# Fitting a minibinder to a basic and aromatic surface

How do you grip a surface where positive charges, small polar groups and aromatic rings sit side by side? Charged and polar groups need partners to replace the water they lose on binding, while rings invite close nonpolar packing. That is the problem posed by this site on a conserved phage C-terminal domain-containing protein from Sporosarcina.

The target sequence is: ELDVVSVIDYLNDKTTKQFNASSKATARLVTARLREGYSVFDCQKVIDTKAREWLDDPRWQKYLRPSTLFNATNFENYLEESRGIKSPASGPPKPFELDFSKGET

The starting binder has 63 residues, with two helices joined by a loop: SEEEKEKIKAVLKPITKSLDKLVAEGEQALDNSEEDDEELANYVEDVMFMAVKALQIIDKIDQ

Co-folded model of the target and the binder:
């Protein structure tokens, strides 16, 4: 489906990877999320959110992949992350857990 | 504490490798199976989800 191709192209663009939209596992995962009523935009938000967290992490960058991002439970959790993070206006430069690092004694 | 982290990482290293392998094998199984076998695919995906969550827990030890 064209929407699956769009989602995977976006992932490849953001991660500089070469996932194949024709992969059986990949197409199934993305198609399932779309059939559940999520949009291509929702898929892009998940990609953006996790790329910000994992792309520069040598341990986690390998999990920026369809099998992780579009797993039903993961996707739902990651989309919630994108929505919660989006709610604050342009706040501090590090919206993630900044308060914890300041008080470390 | 740094010595304890190194010991913990050594104990968990084979588990981490098994979890990484599990995710890779699950992907391969999904690619090799028929797309209309939705129940099987859901079970494999759930196992892979649990593996990723376990890896996240292990990663927090390094933090």
């Amino acid at each position: 489906e064209l929407d699956v191709v769009s989602v995977i192209d976006y992932l490849n663009d953001k991660t500089t990877k070469q996932f194949n939209a024709s992969s059986k596992a990949t197409a199934r995962l993305v198609t399932a999320r779309l059939r559940e009523g999520y949009s291509v935009f929702d898929c892009q938000k998940v990609i953006d959110t996790k790329a910000r967290e994992w792309l520069d992490d040598p341990r986690w960058q390998k999990y920026l992949r369809p099998s992780t991002l579009f797993n039903a439970t993961n996707f739902e959790n990651y989309l919630e992350e994108s929505r919660g993070i989006k709610s604050p206006a342009s706040g501090p430069p590090k919206p993630f857990e900044l308060d914890f690092s300041k008080g470390e004694t | 504490s740094e010595e304890e982290k190194e010991k913990i990482k050594a104990v968990l290293k084979p588990i981490t490798k098994s979890l990484d392998k599990l995710v890779a094998e699950g992907e391969q199984a999904l690619d090799n199976s028929e797309e209309d076998d939705e129940e099987l695919a859901n079970y494999v995906e759930d196992v892979m989800f649990m593996a990723v969550k376990a890896l996240q827990i292990i990663d927090k030890i390094d933090q």

Every structure here is computed, and every effect comes from a model's assessment of the interface, not from a measurement. In each round, a script mutates the best binder so far, called the incumbent, and the variant is compared with it.

## 1. What does Glu35Gln/Met48Trp do?

The pair is expected to reduce affinity. The binder's Glu35, in the loop, has no regular partner, and its Met48, on helix 2, only grazes target Ser67. The variant cannot be placed reliably on the target, so its contacts are unknown. Tryptophan may be too bulky here, but neither mutation is tested alone. The starting design remains the incumbent.

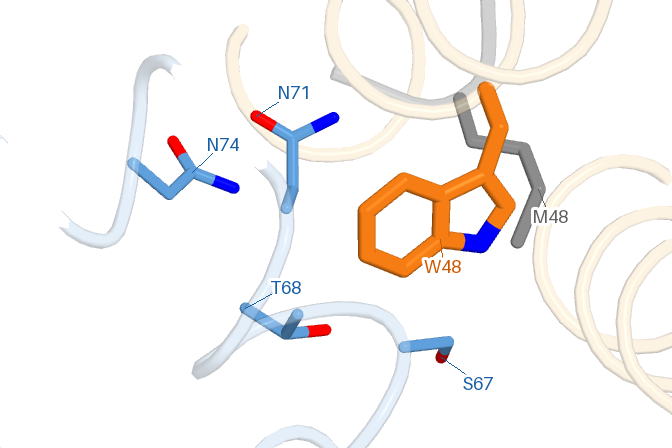
Met48Trp is overlaid on the earlier pose, with the old side chain gray, the new one orange, and target Ser67, Thr68, Asn71 and Asn74 blue. In every panel, a dashed line is a polar contact in that particular model; the description keeps to bonds found in a majority of the models.

## 2. How does Lys13Phe fare?

Predicted affinity stays about the same, and the mutation is dropped. Lys13, on binder helix 1, makes no lasting contact with the target. The variant's placement is uncertain, so there is no evidence that the ring finds a partner either.

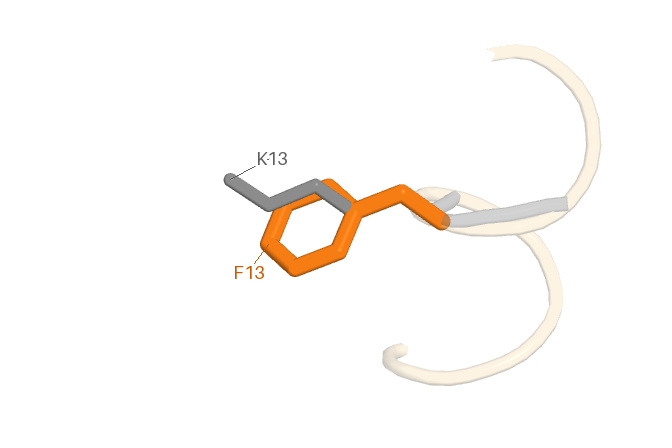
Lys13Phe is overlaid on the earlier pose, with no target residue near enough to draw.

## 3. What comes of Asp20Glu/Met48Asp/Gln56Lys?

Together they are expected to enhance affinity, and the variant becomes the incumbent. Where methionine only brushed target Ser67, binder Asp48 forms a salt bridge with target Arg65 and nestles against Ser67 and Thr68, hydrogen bonding to them. A carboxylate suits this cluster of positive charge and hydroxyl groups.

Binder Glu20 keeps the salt bridge to target Lys62 and the hydrogen bond to Tyr63, and now also rests against that tyrosine. Binder Lys56 lies against target Trp60, as glutamine did. Among other shifts, binder Glu27 gives up its salt bridge to target Arg65. Asp48 looks like the main contributor, though this round cannot separate the three.

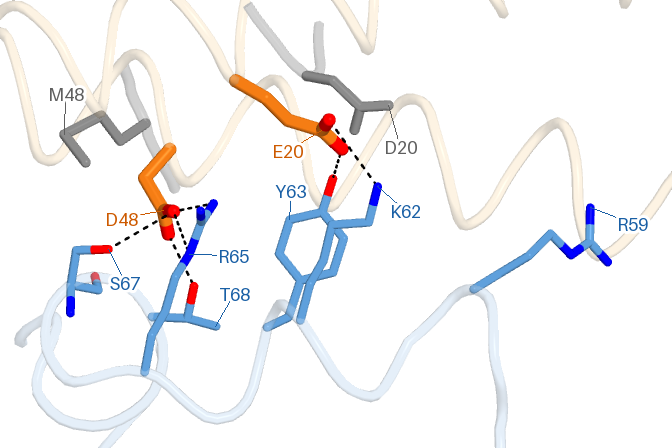
Asp20Glu and Met48Asp appear with target Lys62, Tyr63, Arg65, Ser67 and Thr68.

## 4. What happens with Asp48Gly?

This mutation is expected to reduce affinity sharply, so Asp48 stays. Glycine has no side chain to offer target Arg65, Ser67 or Thr68, and no dependable binding arrangement emerges. The lost polar network is a likely cause, although glycine may also destabilize helix 2.

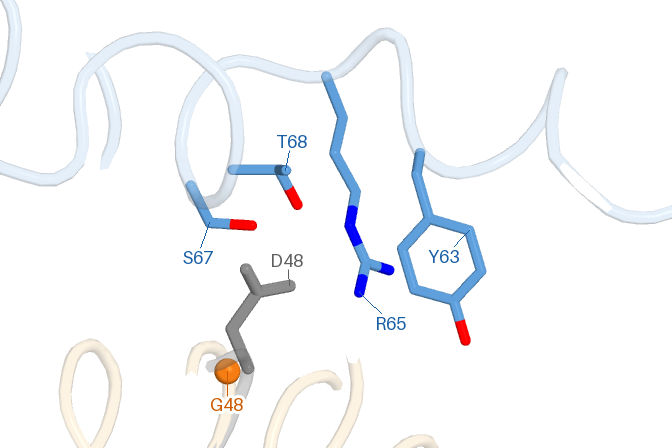
Asp48Gly is overlaid on the earlier pose beside target Tyr63, Arg65, Ser67 and Thr68.

## 5. Does Lys17Ile make a difference?

It is expected to leave affinity essentially unchanged and is not kept. Lys17, on binder helix 1, sits near another positive charge, target Lys62. Isoleucine removes that pairing but makes no steady contact of its own, which suggests that the repulsion costs little.

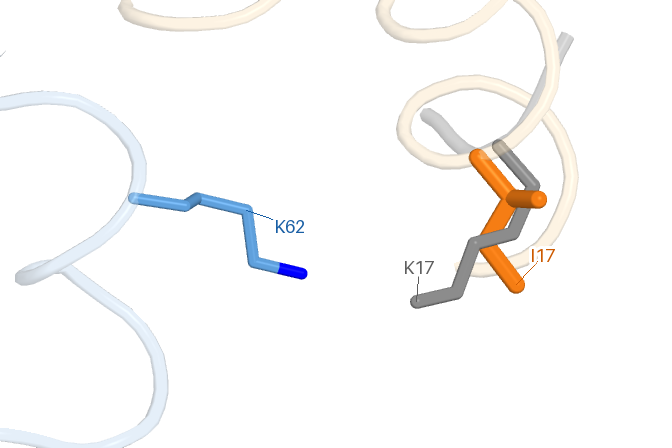
Lys17Ile is shown with target Lys62.

## 6. Where does Glu27Met lead?

Methionine is expected to enhance affinity greatly, and it joins the incumbent. Binder Glu27, on helix 1, has been without its salt bridge since round 3 and touches only target Ala25. Met27 keeps that contact and reaches target Leu29 and Ser67 too. A flexible, uncharged chain probably suits this partly hydrophobic patch better than an unpaired carboxylate, which is costly to take out of water.

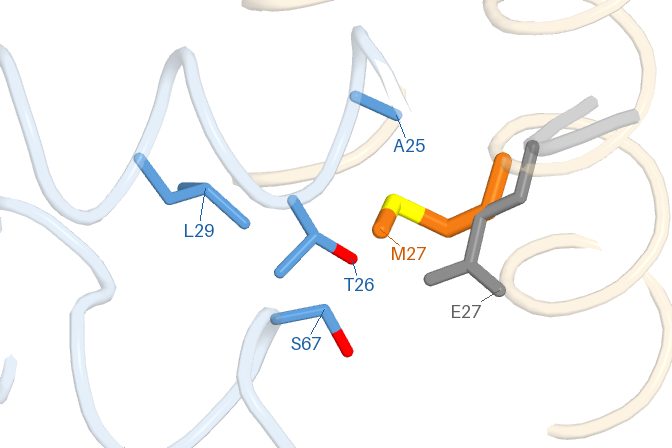
Glu27Met is shown among target Ala25, Thr26, Leu29 and Ser67.

## 7. What is the effect of Glu38Asp/Phe49Val?

These helix 2 mutations are expected to enhance affinity, and both carry forward. Binder Glu38 scarcely meets target Arg28, whereas the shorter Asp38 forms a salt bridge with it, and binder Asp36 loses its own. Binder Val49 sits against target Thr73 as phenylalanine did, while binder Asp48 gains a hydrogen bond to the backbone of target Thr68. The benefit could come from better charge placement, a closer fit around valine, or both.

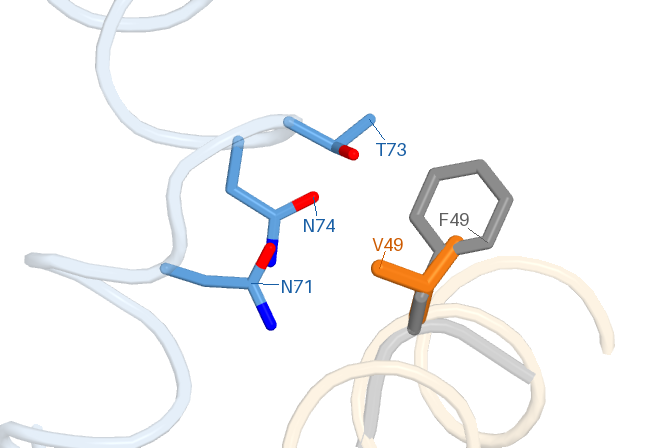
Phe49Val appears beside target Asn71, Thr73 and Asn74.

## 8. How does the binder take Leu30Arg/Ala41Glu?

A large reduction in affinity is expected, and the incumbent stands. The binder's Leu30, on helix 1, covers target Ala25, and its Ala41, on helix 2, lies against target Arg28. With both replaced, the model finds no convincing fit. Charged groups may be hard to accommodate at these packing sites, though either mutation could be responsible.

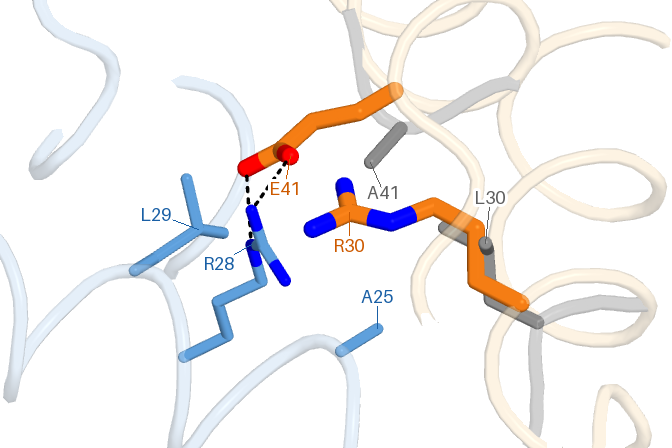
Leu30Arg and Ala41Glu are drawn with target Ala25, Arg28 and Leu29.

## 9. What follows from Ala41Lys/Glu45His/Ile58Leu?

This helix 2 trio is expected to reduce affinity substantially and is discarded. Binder Lys41 loses alanine's contact with target Arg28. Binder His45 hydrogen bonds to target Asn71 and Thr73, but gives up glutamate's contacts with target Leu29 and the Ala72 backbone. Binder position 58 skims target Arg59 either way.

The binder also loses its Asp38 salt bridge and Val49 packing. One possibility is that a lysine so near target Arg28 unsettles this stretch of the interface.

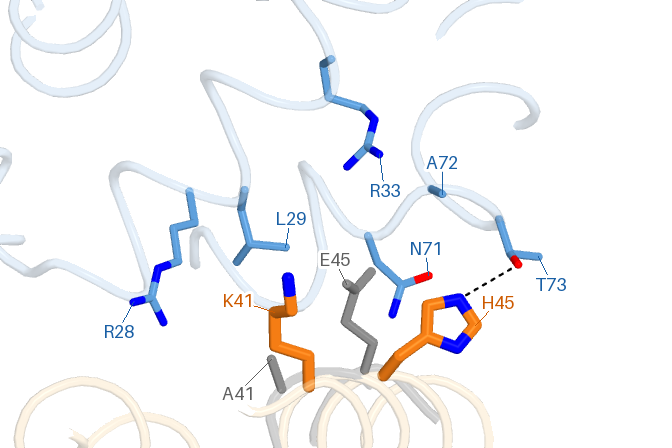
Glu45His and Ala41Lys appear with target Arg28, Leu29, Arg33, Asn71, Ala72 and Thr73.

## 10. What about Glu20Val/Met27Leu?

Affinity is expected to fall steeply, so neither helix 1 mutation is kept. The variant has no trustworthy placement. Valine cannot reproduce glutamate's salt bridge to target Lys62 or its hydrogen bond to Tyr63, and branched leucine may fit methionine's patch poorly. Their shares of the loss are unknown.

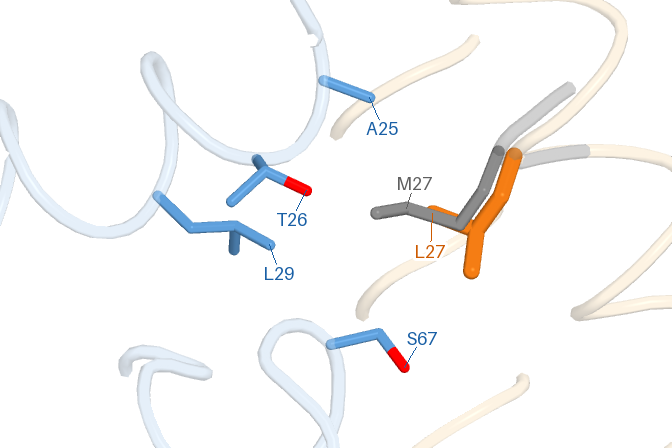
Met27Leu is overlaid on the earlier pose with target Ala25, Thr26, Leu29 and Ser67.

## 11. How does Asp31Leu play out?

On its own, it is expected to reduce affinity greatly, and Asp31 is retained. This helix 1 aspartate hydrogen bonds to target Ser23 and the backbone of Lys24 and Ala25. Those residues lie at the start of a target helix, where exposed amide groups typically welcome a carboxylate. Leucine cannot accept hydrogen bonds, which probably explains why the variant lacks a well-defined position on the target.

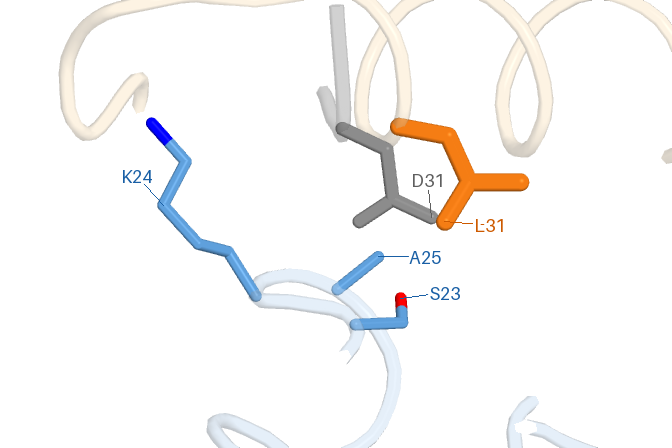
Asp31Leu is shown next to target Ser23, Lys24 and Ala25.

## 12. What does Val52Ala/Leu55Asn/Lys56Leu change?

The combination is expected to reduce affinity severely and is set aside. In the incumbent, all three helix 2 residues press against target Trp60, and Val52 and Leu55 also meet target Tyr63. The variant's contacts are too uncertain to read. Shrinking one hydrophobic side chain and making another polar plausibly uncovers those rings, but no single mutation can be blamed.

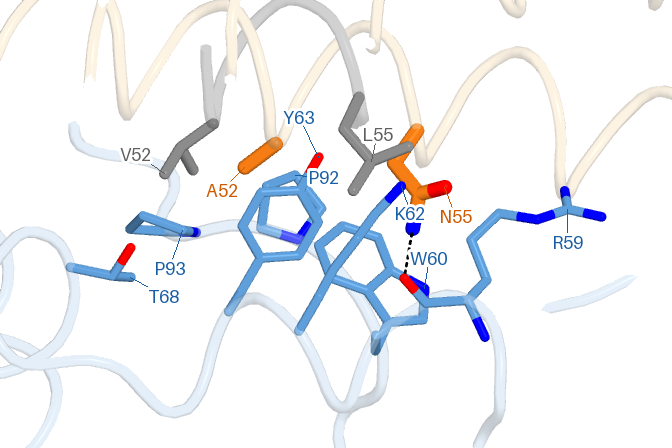
Leu55Asn and Val52Ala appear with target residues including Arg59, Trp60, Lys62 and Tyr63.

## 13. What results from Met27Leu/Ala41Glu?

Predicted affinity is much reduced, and the incumbent holds. Binder Leu27 still touches target Ser67 but no longer reaches Ala25 or Leu29. Binder Glu41 swaps alanine's packing for a salt bridge with target Arg28, which binder Asp36 now also engages, while binder Glu45 loses its hydrogen bond to the backbone of target Ala72. New salt bridges apparently do not offset the disruption, whichever mutation causes it.

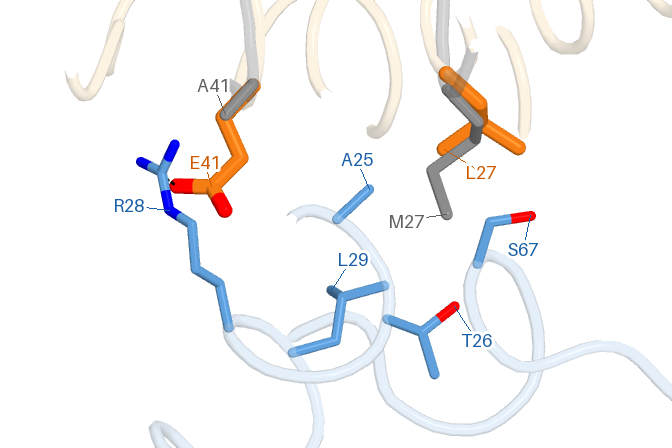
Met27Leu and Ala41Glu are drawn with target Ala25, Thr26, Arg28, Leu29 and Ser67.

## 14. Does Thr16Ile make a difference?

Isoleucine is expected to enhance affinity, giving a new incumbent. Thr16, on binder helix 1, has no consistent target contact, and Ile16 only just reaches target Tyr63. Meanwhile, binder Val23 parts from target Arg65, and binder Asp48 loses its bond to the backbone of target Thr68. These contacts do not readily explain the gain.

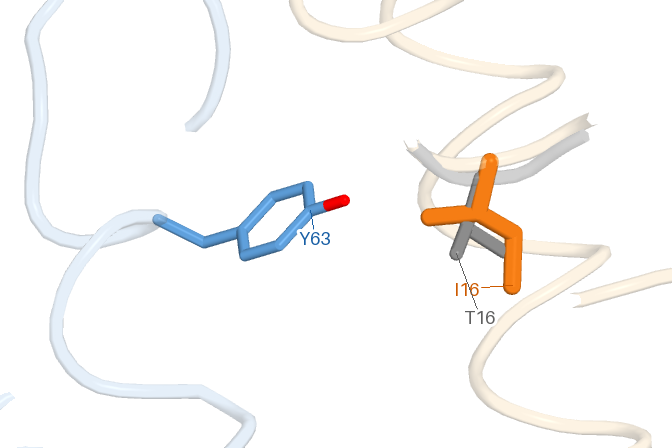
Thr16Ile is shown with target Tyr63.

## 15. What does Glu34Ser do?

No appreciable change in affinity is expected, so Glu34 remains. Either side chain at this binder loop position makes only glancing contact with target Lys24. An opposite charge nearby seems to count for little without a close interaction.

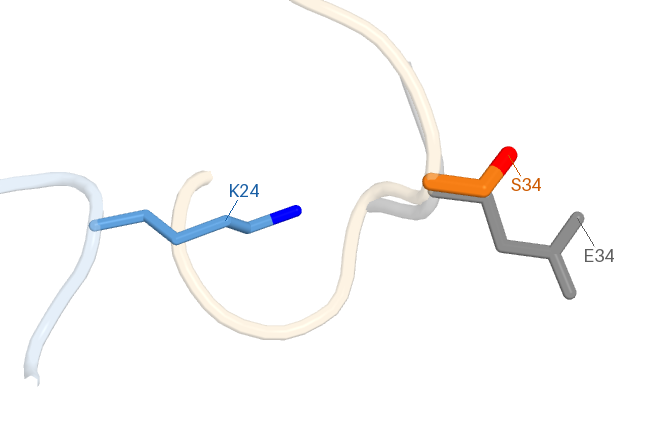
Glu34Ser appears beside target Lys24.

## 16. How does Met27Leu/Asp48His fare?

The two are expected to reduce affinity by a wide margin and are not adopted. The model cannot settle on a placement. Histidine lacks the negative charge that binder Asp48 presents to target Arg65, so a loss would fit the glycine result. However, leucine at binder position 27 also features in the losses of rounds 10 and 13 and may contribute.

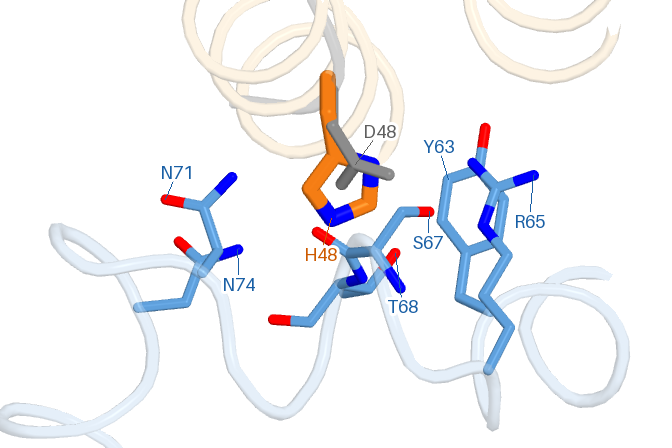
Asp48His is overlaid on the earlier pose near target Tyr63, Arg65, Ser67 and Thr68.

## 17. What comes of Ile16Tyr/Asp38Arg/Asp59Ile?

This set is expected to reduce affinity strongly, leaving the incumbent in place. Binder Tyr16 gains a hydrogen bond to target Tyr63, though binder Ala51 loses touch with that ring. Binder Arg38 puts a positive charge beside target Arg28, which pairs with binder Asp36 instead. Binder Ile59 leans on target Arg59 and Trp60 without aspartate's salt bridge or hydrogen bond. Losing well-placed acids is a plausible cause, although the mutations are not separated.

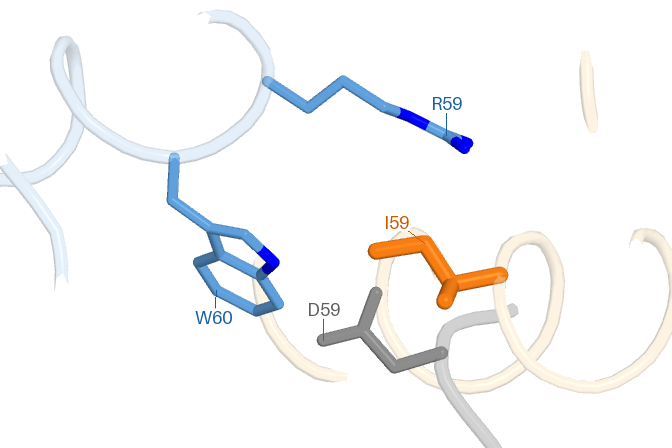
Asp59Ile is shown with target Arg59 and Trp60.

## What this target wants

The best design is the incumbent from round 14, carrying Thr16Ile/Asp20Glu/Glu27Met/Glu38Asp/Met48Asp/Phe49Val/Gln56Lys. Its interface is modelled with confidence, and its predicted affinity is far above that of the starting binder.

Its sequence is: SEEEKEKIKAVLKPIIKSLEKLVAEGMQALDNSEEDDDELANYVEDVDVMAVKALKIIDKIDQ

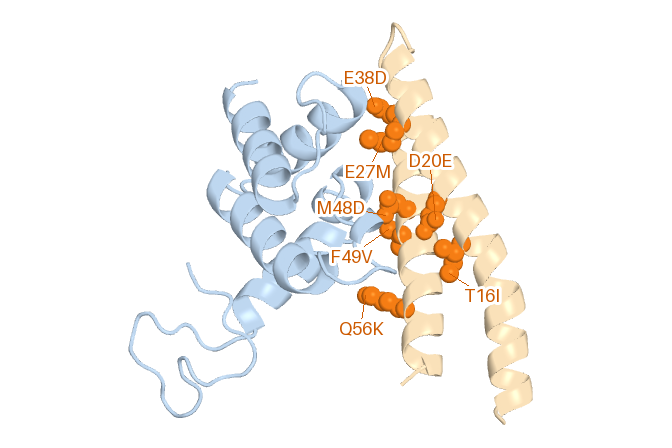
The final complex shows the target in pale blue and the binder in pale orange, with side chains that differ from the start as orange spheres.

The predictions favor acidic side chains with specific partners. The clearest cases are binder Asp48, facing target Arg65, Ser67 and Thr68, and binder Asp31, facing target Ser23 and the adjoining backbone. The binder's Glu20, Asp38 and Asp59 pair with target Lys62, Arg28 and Arg59 respectively, though their support comes only from combined mutations.

Between these polar anchors, the predictions favor nonpolar packing. Methionine suits binder position 27, against target Ala25 and Leu29, and isoleucine helps at binder position 16 for less obvious reasons. The binder's Val52 and Leu55 cover target Trp60 and Tyr63, while its Leu30, Ala41, Glu45 and Val49 extend the contact surface.

The predictions argue against removing the carboxylates at binder positions 31 and 48. More tentatively, they disfavor leucine at 27, charged residues at 30 or 41, a positive charge at 38, and smaller or more polar side chains at 52 and 55.